# Minibinder variants against a MaoC-like domain-containing protein

The binder covered a surface of the MaoC-like domain-containing protein made up of an exposed β-strand and the helices and loops beside it. Methionines and aromatic rings gave much of this surface a nonpolar character, with polar and charged groups among them.

Target sequence: MVAFTRGDYVCENESVIISANDVKKYAETSNDFNAIHLDFQSAVEAGFEREIVHGMLVMGIAESRLSVVFPTSFVVSYETKFLHPVLVGELLTISYVVIDEDLDFITIKIEVTIENGKIAIIGVIQFTNVGG

Starting binder, 82 residues: MELTLRLIFPRPHVGSPEADEAAARAKAAEATREAMVKAVPGFDGLIVALFLAGDDTEVSYRVDIEEGPDTITVTLRARISN

This is the structural model for those sequences.
């Protein structure tokens, strides 16, 4: 268990690329085959630069990095605001900052930033504090 | 507007209260991963529509995990706000 205080980064910011193969696997797992995620022409016709990642996959990828830091805790709640599309293959930066902690829970702010500096998602996730 | 999906799983019972609690935590972690990876078709469509609209309308998704005596419930809520 790692002790944290308000304002601490949980870990160093992480650089992540969500690949076309990741998106294909997610489509198969989720049964969400919307062509804007999988087909370049369809994405362009819809108004995007290229295929975009499922918002729910970005949310899941961002959460999954915390399982390494908190292997014995479990999620109580996770709320995400979706602010900007993420392009397939785009370099993402993910930050994790503790925003609250008590005896029962740790609350972490997650920000996913795309290459141009815009924030794609802001998440707030609450874990059980590992002392239980 | 809010769209809600609930996924309900049996709570494990494996022997002792301590073993049951450990199993429940493992099941809750698995259920959370499944919910975040296996999004129900339709929730993502709202996110796409709002990106295409280009206004300051926001979509938020919230996952809540609740352990009861017999079940583990994962609730997904999509909320649209402006």
């Amino acid at each position: 268990m790692v002790a944290f205080t308000r304002g601490d980064y949980v870990c160093e910011n992480e650089s992540v690329i969500i690949s076309a193969n990741d998106v294909k696997k997610y489509a198969e797992t989720s049964n969400d085959f919307n062509a804007i995620h999988l087909d370049f022409q369809s994405a362009v016709e819809a108004g995007f630069e290229r295929e975009i990642v499922h918002g729910m996959l970005v949310m899941g990828i961002a959460e999954s990095r915390l399982s390494v830091v908190f292997p014995t805790s479990f999620v109580v709640s996770y709320e995400t605001k979706f602010l900007h599309p993420v392009l397939v293959g785009e370099l993402l930066t993910i930050s994790y900052v503790v925003i609250d902690e008590d005896l029962d829970f740790i609350t972490i702010k997650i920000e996913v930033t795309i290459e141009n500096g815009k924030i794609a998602i802001i998440g707030v996730i609450q874990f059980t504090n590992v002392g239980g | 507007m809010e769209l809600t999906l609930r996924l309900i799983f049996p709570r494990p019972h494996v022997g002792s209260p301590e073993a049951d609690e450990a199993a429940a935590r493992a099941k809750a972690a698995e259920a959370t991963r499944e919910a975040m990876v296996k999004a129900v078709p339709g929730f993502d469509g709202l996110i796409v529509a709002l990106f295409l609209a280009g206004d300051d309308t926001e979509v938020s998704y919230r996952v809540d995990i609740e352990e009861g005596p017999d079940t583990i419930t994962v609730t997904l809520r999509a909320r649209i706000s402006n």

The binder's second strand paired with the target strand through backbone hydrogen bonds, while its first helix lay across the neighbouring surface. All structures and binding outcomes here were computed predictions, not measurements. Each design was made from, and compared with, the current lead, initially the starting binder. Mutations always refer to the binder.

## 1. V40S

Val40, in the binder helix, had no consistent partner on the target. With serine in its place, predicted affinity increased, and this design became the current lead. Ser40 hydrogen-bonded to target Tyr26 and Asp32 and sat against Met56, while binder Pro41 and Phe43 gained contacts nearby. A small hydroxyl-bearing side chain probably suited this partly polar spot better than a branched hydrocarbon.

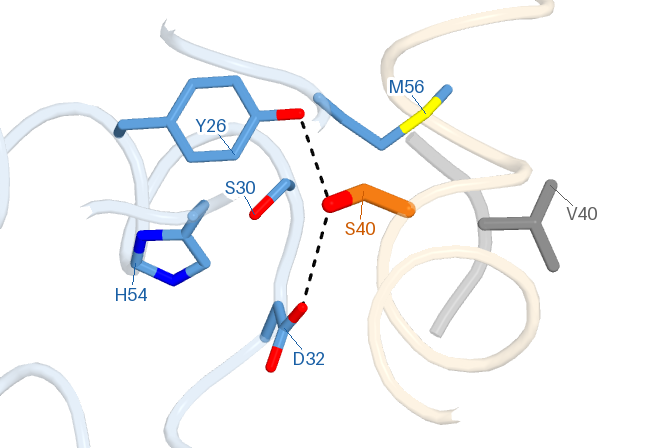
V40S with target Tyr26, Asp32 and Met56; in the close-ups the old side chain is gray, the new one orange and target residues blue. Here and below, any dashes link polar atoms that lie close in one sampled model; the discussion ignores those that don't recur across predictions.

## 2. V37A/D44T

In the binder helix, Val37 rested on target Thr29 and Ser30. Binder Asp44 hydrogen-bonded to target His37 and the Gly55 backbone, close to the like-charged Asp32. The modelled interaction was about as strong after both mutations, and neither was kept. Ala37 reached only Ser30; Thr44 bonded to Asp32 and His37. Relief of charge repulsion may have offset the losses, which included binder Ser40's bond to target Tyr26.

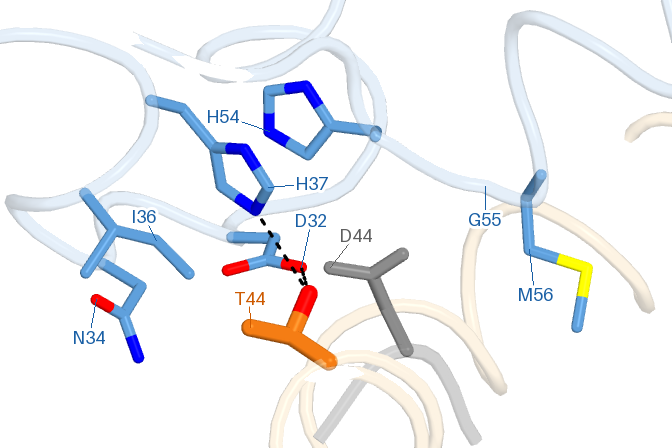
D44T among target Asp32, Asn34, His37 and Gly55.

## 3. S40M/I47S

Binder Ser40 bonded to target Tyr26 and Asp32, and Ile47, further along the binder helix, lay against target Gly55 and Phe82. Predicted affinity decreased sharply, and the pair was dropped. The binder could not be placed reliably, leaving its new contacts unknown. Methionine may have crowded the polar site, or serine may have left a nonpolar patch uncovered.

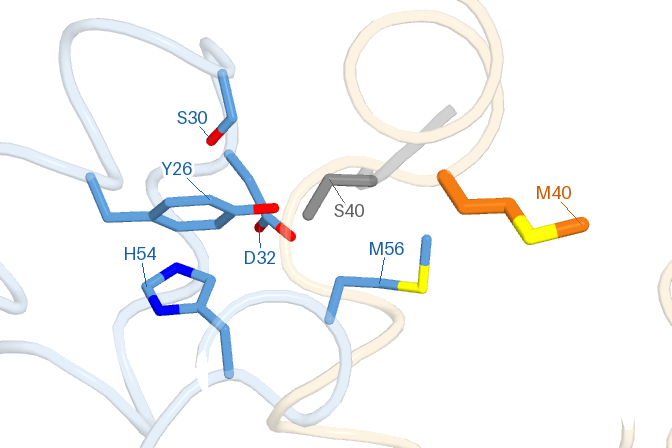
S40M superimposed on the current lead's pose, near target Tyr26, Asp32 and Met56.

## 4. R25D

Arg25, early in the binder helix, leaned on target Phe74. Reversing its charge left predicted affinity essentially unchanged, so the current lead stood. Asp25 met the same ring, suggesting that this contact did not depend on a positive charge.

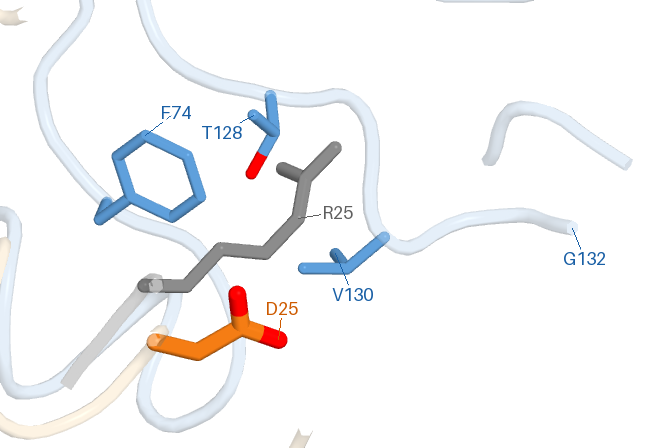
R25D beside target Phe74, Thr128 and Val130.

## 5. V37A/V59A

Binder Val37 touched target Thr29 and Ser30, while Val59 in the binder strand paired with the backbone of target Phe82. The modelled interaction held steady with alanine at both positions, and the valines stayed. Ala37 gave up Thr29, but Ala59 preserved the strand pairing, and some packing appeared elsewhere. Neither valine side chain seemed essential.

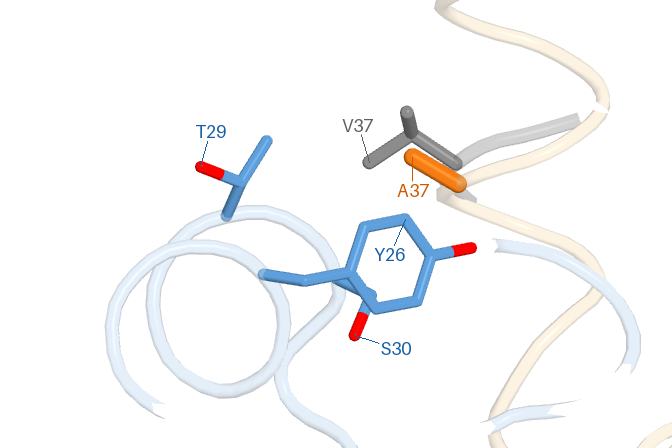
V37A facing target Tyr26, Thr29 and Ser30.

## 6. A29R/Y61V

Ala29 of the binder helix only grazed target Phe74. Tyr61 of the binder strand sat among target Met56, Met59 and Phe82, its backbone bonded to Thr80. The modelled interaction became much stronger, and both mutations entered the current lead.

Arg29 hydrogen-bonded to the backbone of target Pro71 and Ser73, and Val61 kept all of the tyrosine's partners. Arginine may have anchored the helix to that loop, while compact, strand-favoring valine may have fitted the nonpolar patch more easily. This design could not separate their contributions.

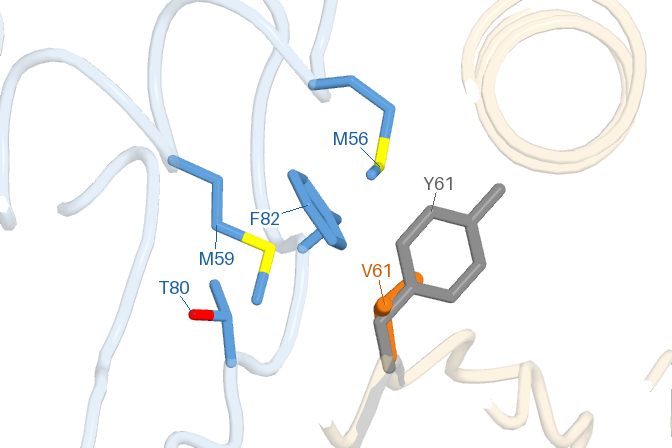
Y61V with target Met56, Met59, Thr80 and Phe82.

## 7. R25Y/S60D

Binder Arg25 lay against target Phe74, and Ser60 of the binder strand only brushed target Glu79, Thr80 and Lys81. There was no clear change in predicted affinity, and the pair was set aside. Tyr25 spread over target Thr72, Phe74 and Val130, whereas Asp60 brought a negative charge near Glu79. These effects may have cancelled, or both may have been small.

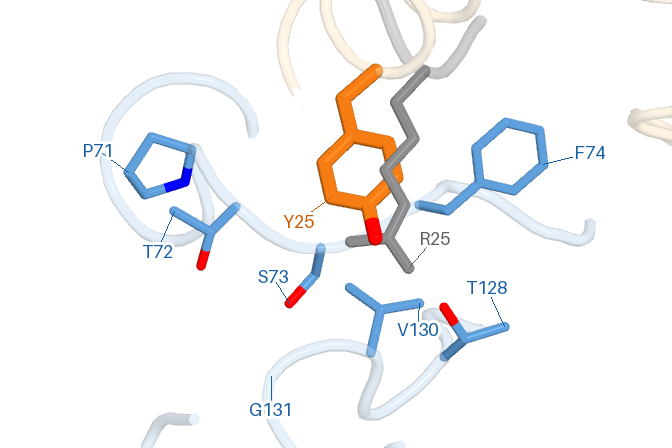
R25Y near target Thr72, Phe74 and Val130.

## 8. R33M/V59K

Arg33 in the binder helix hydrogen-bonded to target Ser67, and binder Val59 paired with target Phe82. The modelled interaction got weaker, so both original residues remained. Met33 lost the hydrogen bond and scarcely reached target Gly60 and Glu63. Lys59 maintained the backbone pairing, but binder Ile47 lost touch with target Gly55 and Met56. Either the missing bond or looser helix packing could have been responsible.

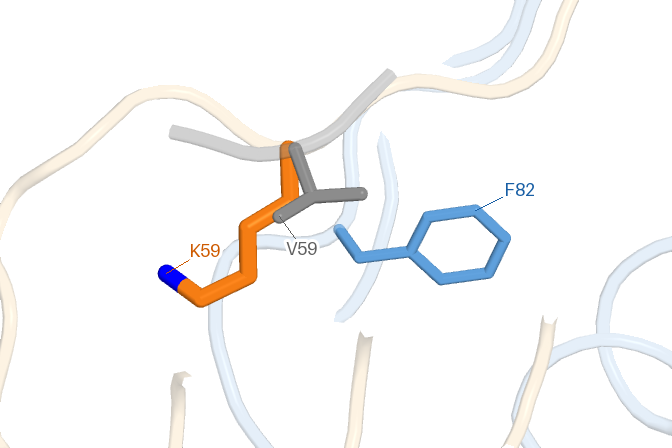
V59K next to target Phe82.

## 9. E58Q

Glu58 of the binder strand formed a salt bridge with target Lys81. Predicted affinity was about the same with neutral glutamine, which was not adopted. Gln58 made no lasting target contact, so the bridge apparently added little, as is common where water competes for charged groups.

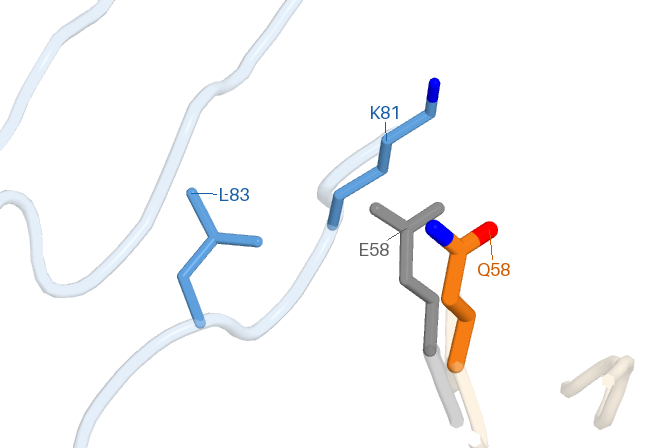
E58Q with target Lys81 and Leu83.

## 10. P41R/R62D

Pro41 in the binder helix touched target Asp32, and Arg62 in the binder strand formed a salt bridge with target Glu79. Together the mutations decreased predicted affinity and were discarded. Arg41 still touched Asp32, but binder Ser40 lost its bond to that residue. Asp62 now faced Glu79 with a like charge, a plausible cause of the decline, although it was not tested alone.

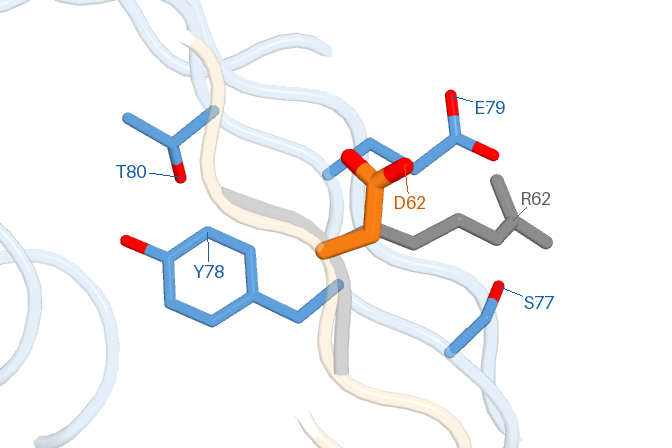
R62D alongside target Tyr78, Glu79 and Thr80.

## 11. D55T/V61M

Asp55, in a binder loop, had no regular target contact; binder Val61 occupied the patch formed by target Met56, Met59 and Phe82. The result was a weaker modelled interaction, and the current lead was retained. Thr55 likewise found no partner, and Met61 kept valine's, so the contacts did not explain the loss. A longer, more flexible side chain at position 61 may have fitted less well.

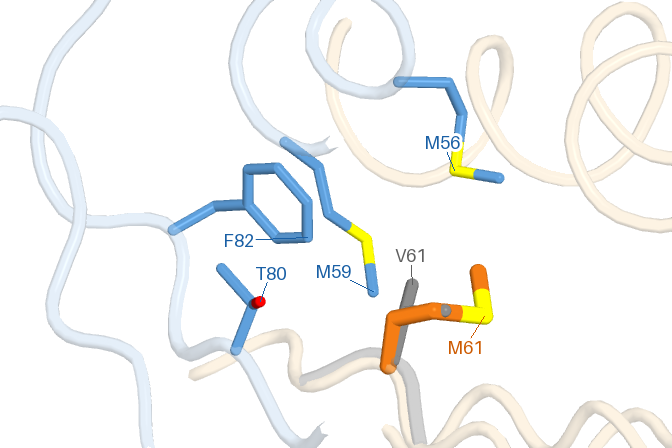
V61M against target Met56, Met59 and Phe82.

## 12. I65V/E67I

Toward the end of the binder strand, Ile65 touched target Phe74 and Val75 and paired with the Val76 backbone. Binder Glu67 also lay on Phe74. Predicted affinity increased, making this the current lead.

Val65 and Ile67 kept those contacts, and binder Arg29 settled against target Ser73 and Phe74. Exchanging a carboxylate for a hydrocarbon probably gave the aromatic ring a better neighbour, though the smaller residue at 65 may also have helped.

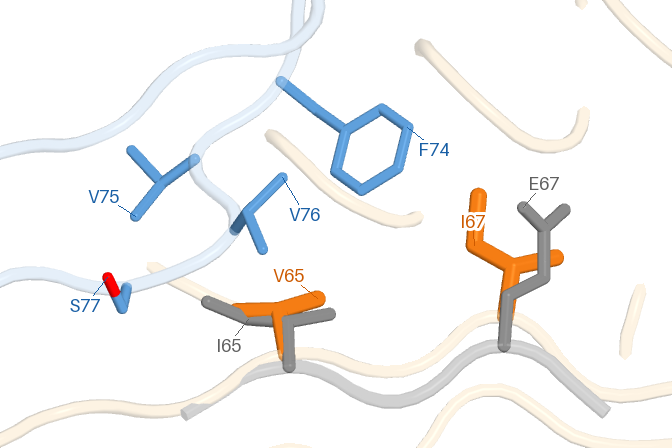
I65V/E67I along target Phe74, Val75 and Val76.

## 13. R29K/V48P

Binder Arg29 hydrogen-bonded to the backbone of target Pro71, Thr72 and Ser73, while Val48, late in the binder helix, touched target Ile36. The modelled interaction weakened, and neither mutation was carried forward. Of those bonds, Lys29 retained only the one to Pro71; Pro48 contacted target Ile36 and Ile52. Lysine lacks arginine's broad array of hydrogen-bond donors and proline can distort a helix, so either could have contributed.

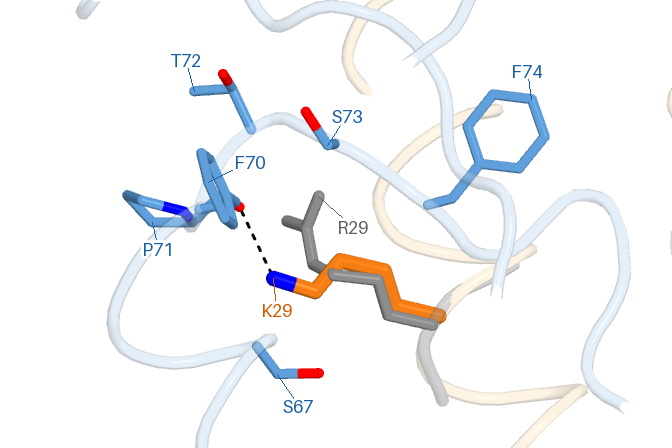
R29K by target Pro71, Thr72, Ser73 and Phe74.

## 14. S60D/V63T

On the binder strand, Ser60 touched target Lys81 and Val63 paired with target Tyr78. Predicted affinity decreased, leaving the current lead in place. Asp60 formed a salt bridge with Lys81 but sat near target Glu79. Thr63 kept the backbone pairing, while binder Met36 lost contact with Tyr78. Since S60D had been tolerated in design 7, a hydroxyl in nonpolar surroundings at 63 seemed the likelier cause.

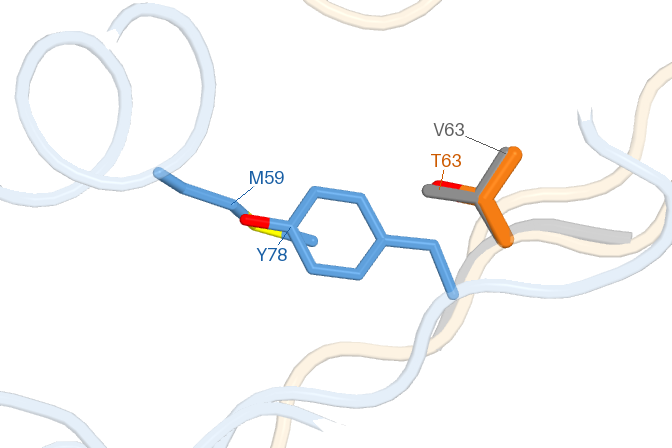
V63T with target Met59 and Tyr78.

## 15. D44N/V61Y

Binder Asp44 bonded to target His37 and Gly55, and binder Val61 nestled among target Met56, Met59 and Phe82. A large decrease in predicted affinity followed, and the design was rejected. Asn44 lost His37 but bonded to target Asp32 and the Gly55 and Met56 backbone. Tyr61 had the same partners as valine, while binder Ile47 lost Met56. Read with designs 6 and 11, this pointed to excess bulk at 61, without excluding an effect of Asn44.

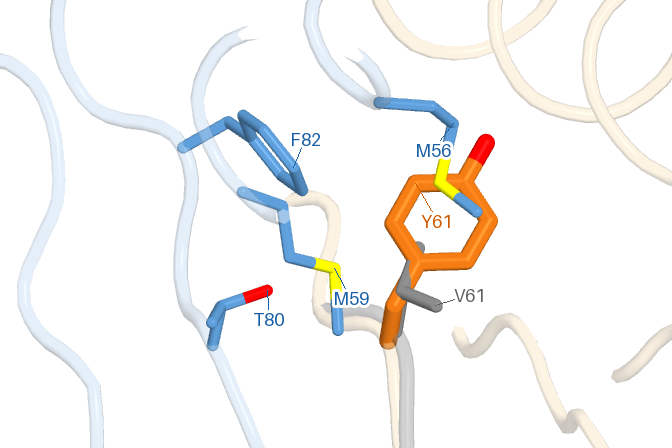
V61Y amid target Met56, Met59 and Phe82.

## 16. V61I

Binder Val61, in contact with target Met56, Met59 and Phe82, was next changed alone. The modelled interaction was neither clearly stronger nor weaker, and valine stayed. Ile61 touched Met59 and Phe82 and kept the backbone bond to target Thr80, though it lost Met56. Isoleucine shares valine's β-branched shape, which may explain why its extra carbon was tolerated.

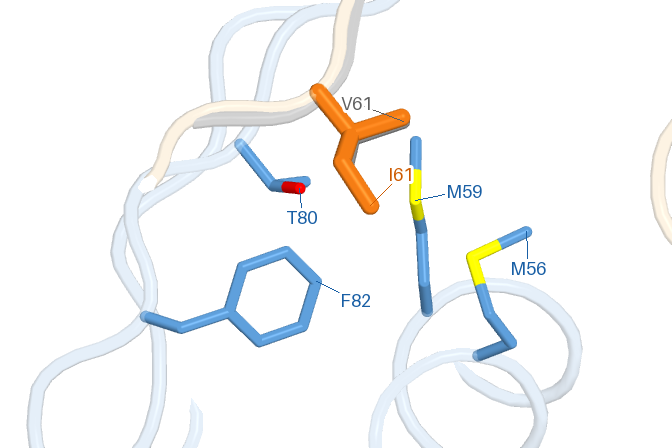
V61I with target Met56, Met59, Thr80 and Phe82.

## 17. R25Y/D44Q

Binder Arg25 touched target Phe74 and bonded to the Thr72 backbone; binder Asp44 bonded to target His37 and Gly55. Predicted affinity stayed level, and the current lead was unchanged. Tyr25 lay against target Ser73, Phe74 and Thr128, and Gln44 bonded to the backbone of target Gly55 and Met56. Binder Ser40 lost its bond to target Asp32. One set of contacts appeared to substitute for another.

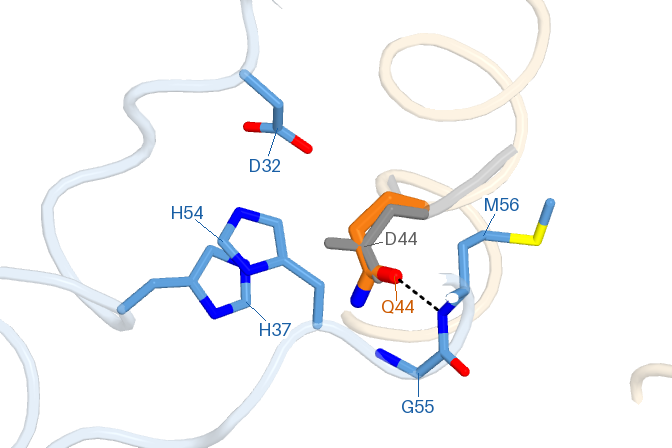
D44Q near target His37, His54, Gly55 and Met56.

## 18. P41S

Binder Pro41 rested against target Asp32. Serine made no appreciable difference to the modelled interaction and was not kept. Ser41 touched the same residue, suggesting that the proline ring was not needed there.

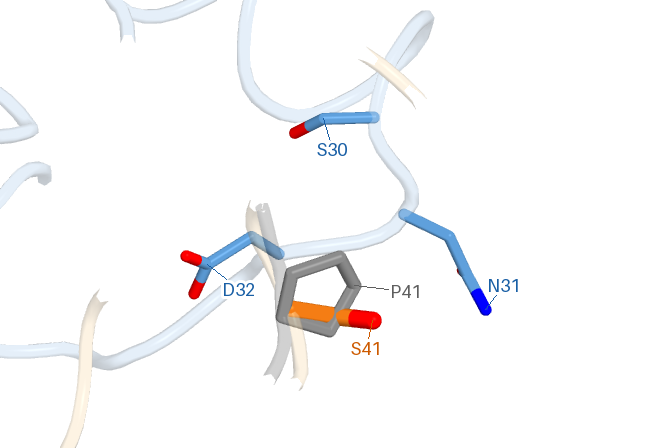
P41S beside target Ser30, Asn31 and Asp32.

## The best-ranked design

Design 12, carrying A29R/V40S/Y61V/I65V/E67I, ranked best overall. Its interface was modelled with confidence, and its predicted affinity was far higher than that of the starting binder.

Final sequence: MELTLRLIFPRPHVGSPEADEAAARAKAREATREAMVKASPGFDGLIVALFLAGDDTEVSVRVDVEIGPDTITVTLRARISN

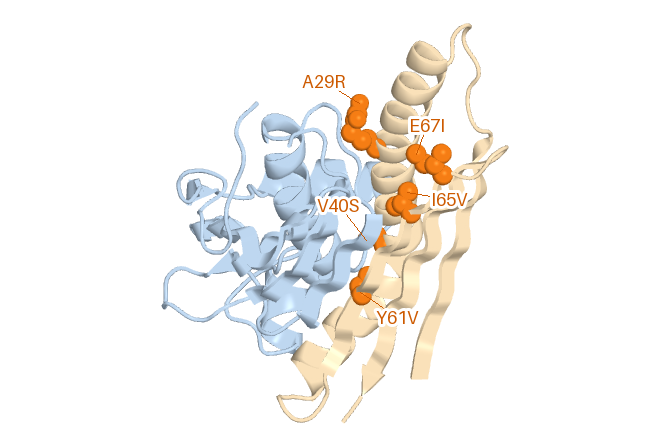
The final complex, with the target pale blue, the binder pale orange and side chains differing from the start as orange spheres.

## What this target wants from a binder

The predictions favored a binder strand whose positions 59, 61, 63 and 65 paired with target Phe82, Thr80, Tyr78 and Val76. Beside it, binder Met36, Phe43, Ile47 and Phe51 supplied a nonpolar helix face. Position 61 did best with a compact, β-branched hydrocarbon, valine or isoleucine, and position 40 with a small polar serine facing target Tyr26 and Asp32.

Around target Phe74, the favored arrangement was binder Arg29 bonding to the loop backbone, with nonpolar residues at 65 and 67, although these mutations were only tested in pairs. Binder positions 25, 37, 41, 44 and 58 each accepted substitutions with little predicted effect.

The predictions argued against methionine or tyrosine at binder position 61, methionine at 40, polar residues at 47 or 63, proline at 48, lysine at 59, and an acid at 62 opposite target Glu79. They also favored retaining binder Arg29 and Arg33. Each of these cautions came from a double mutant, so the blame on any single residue remained an inference.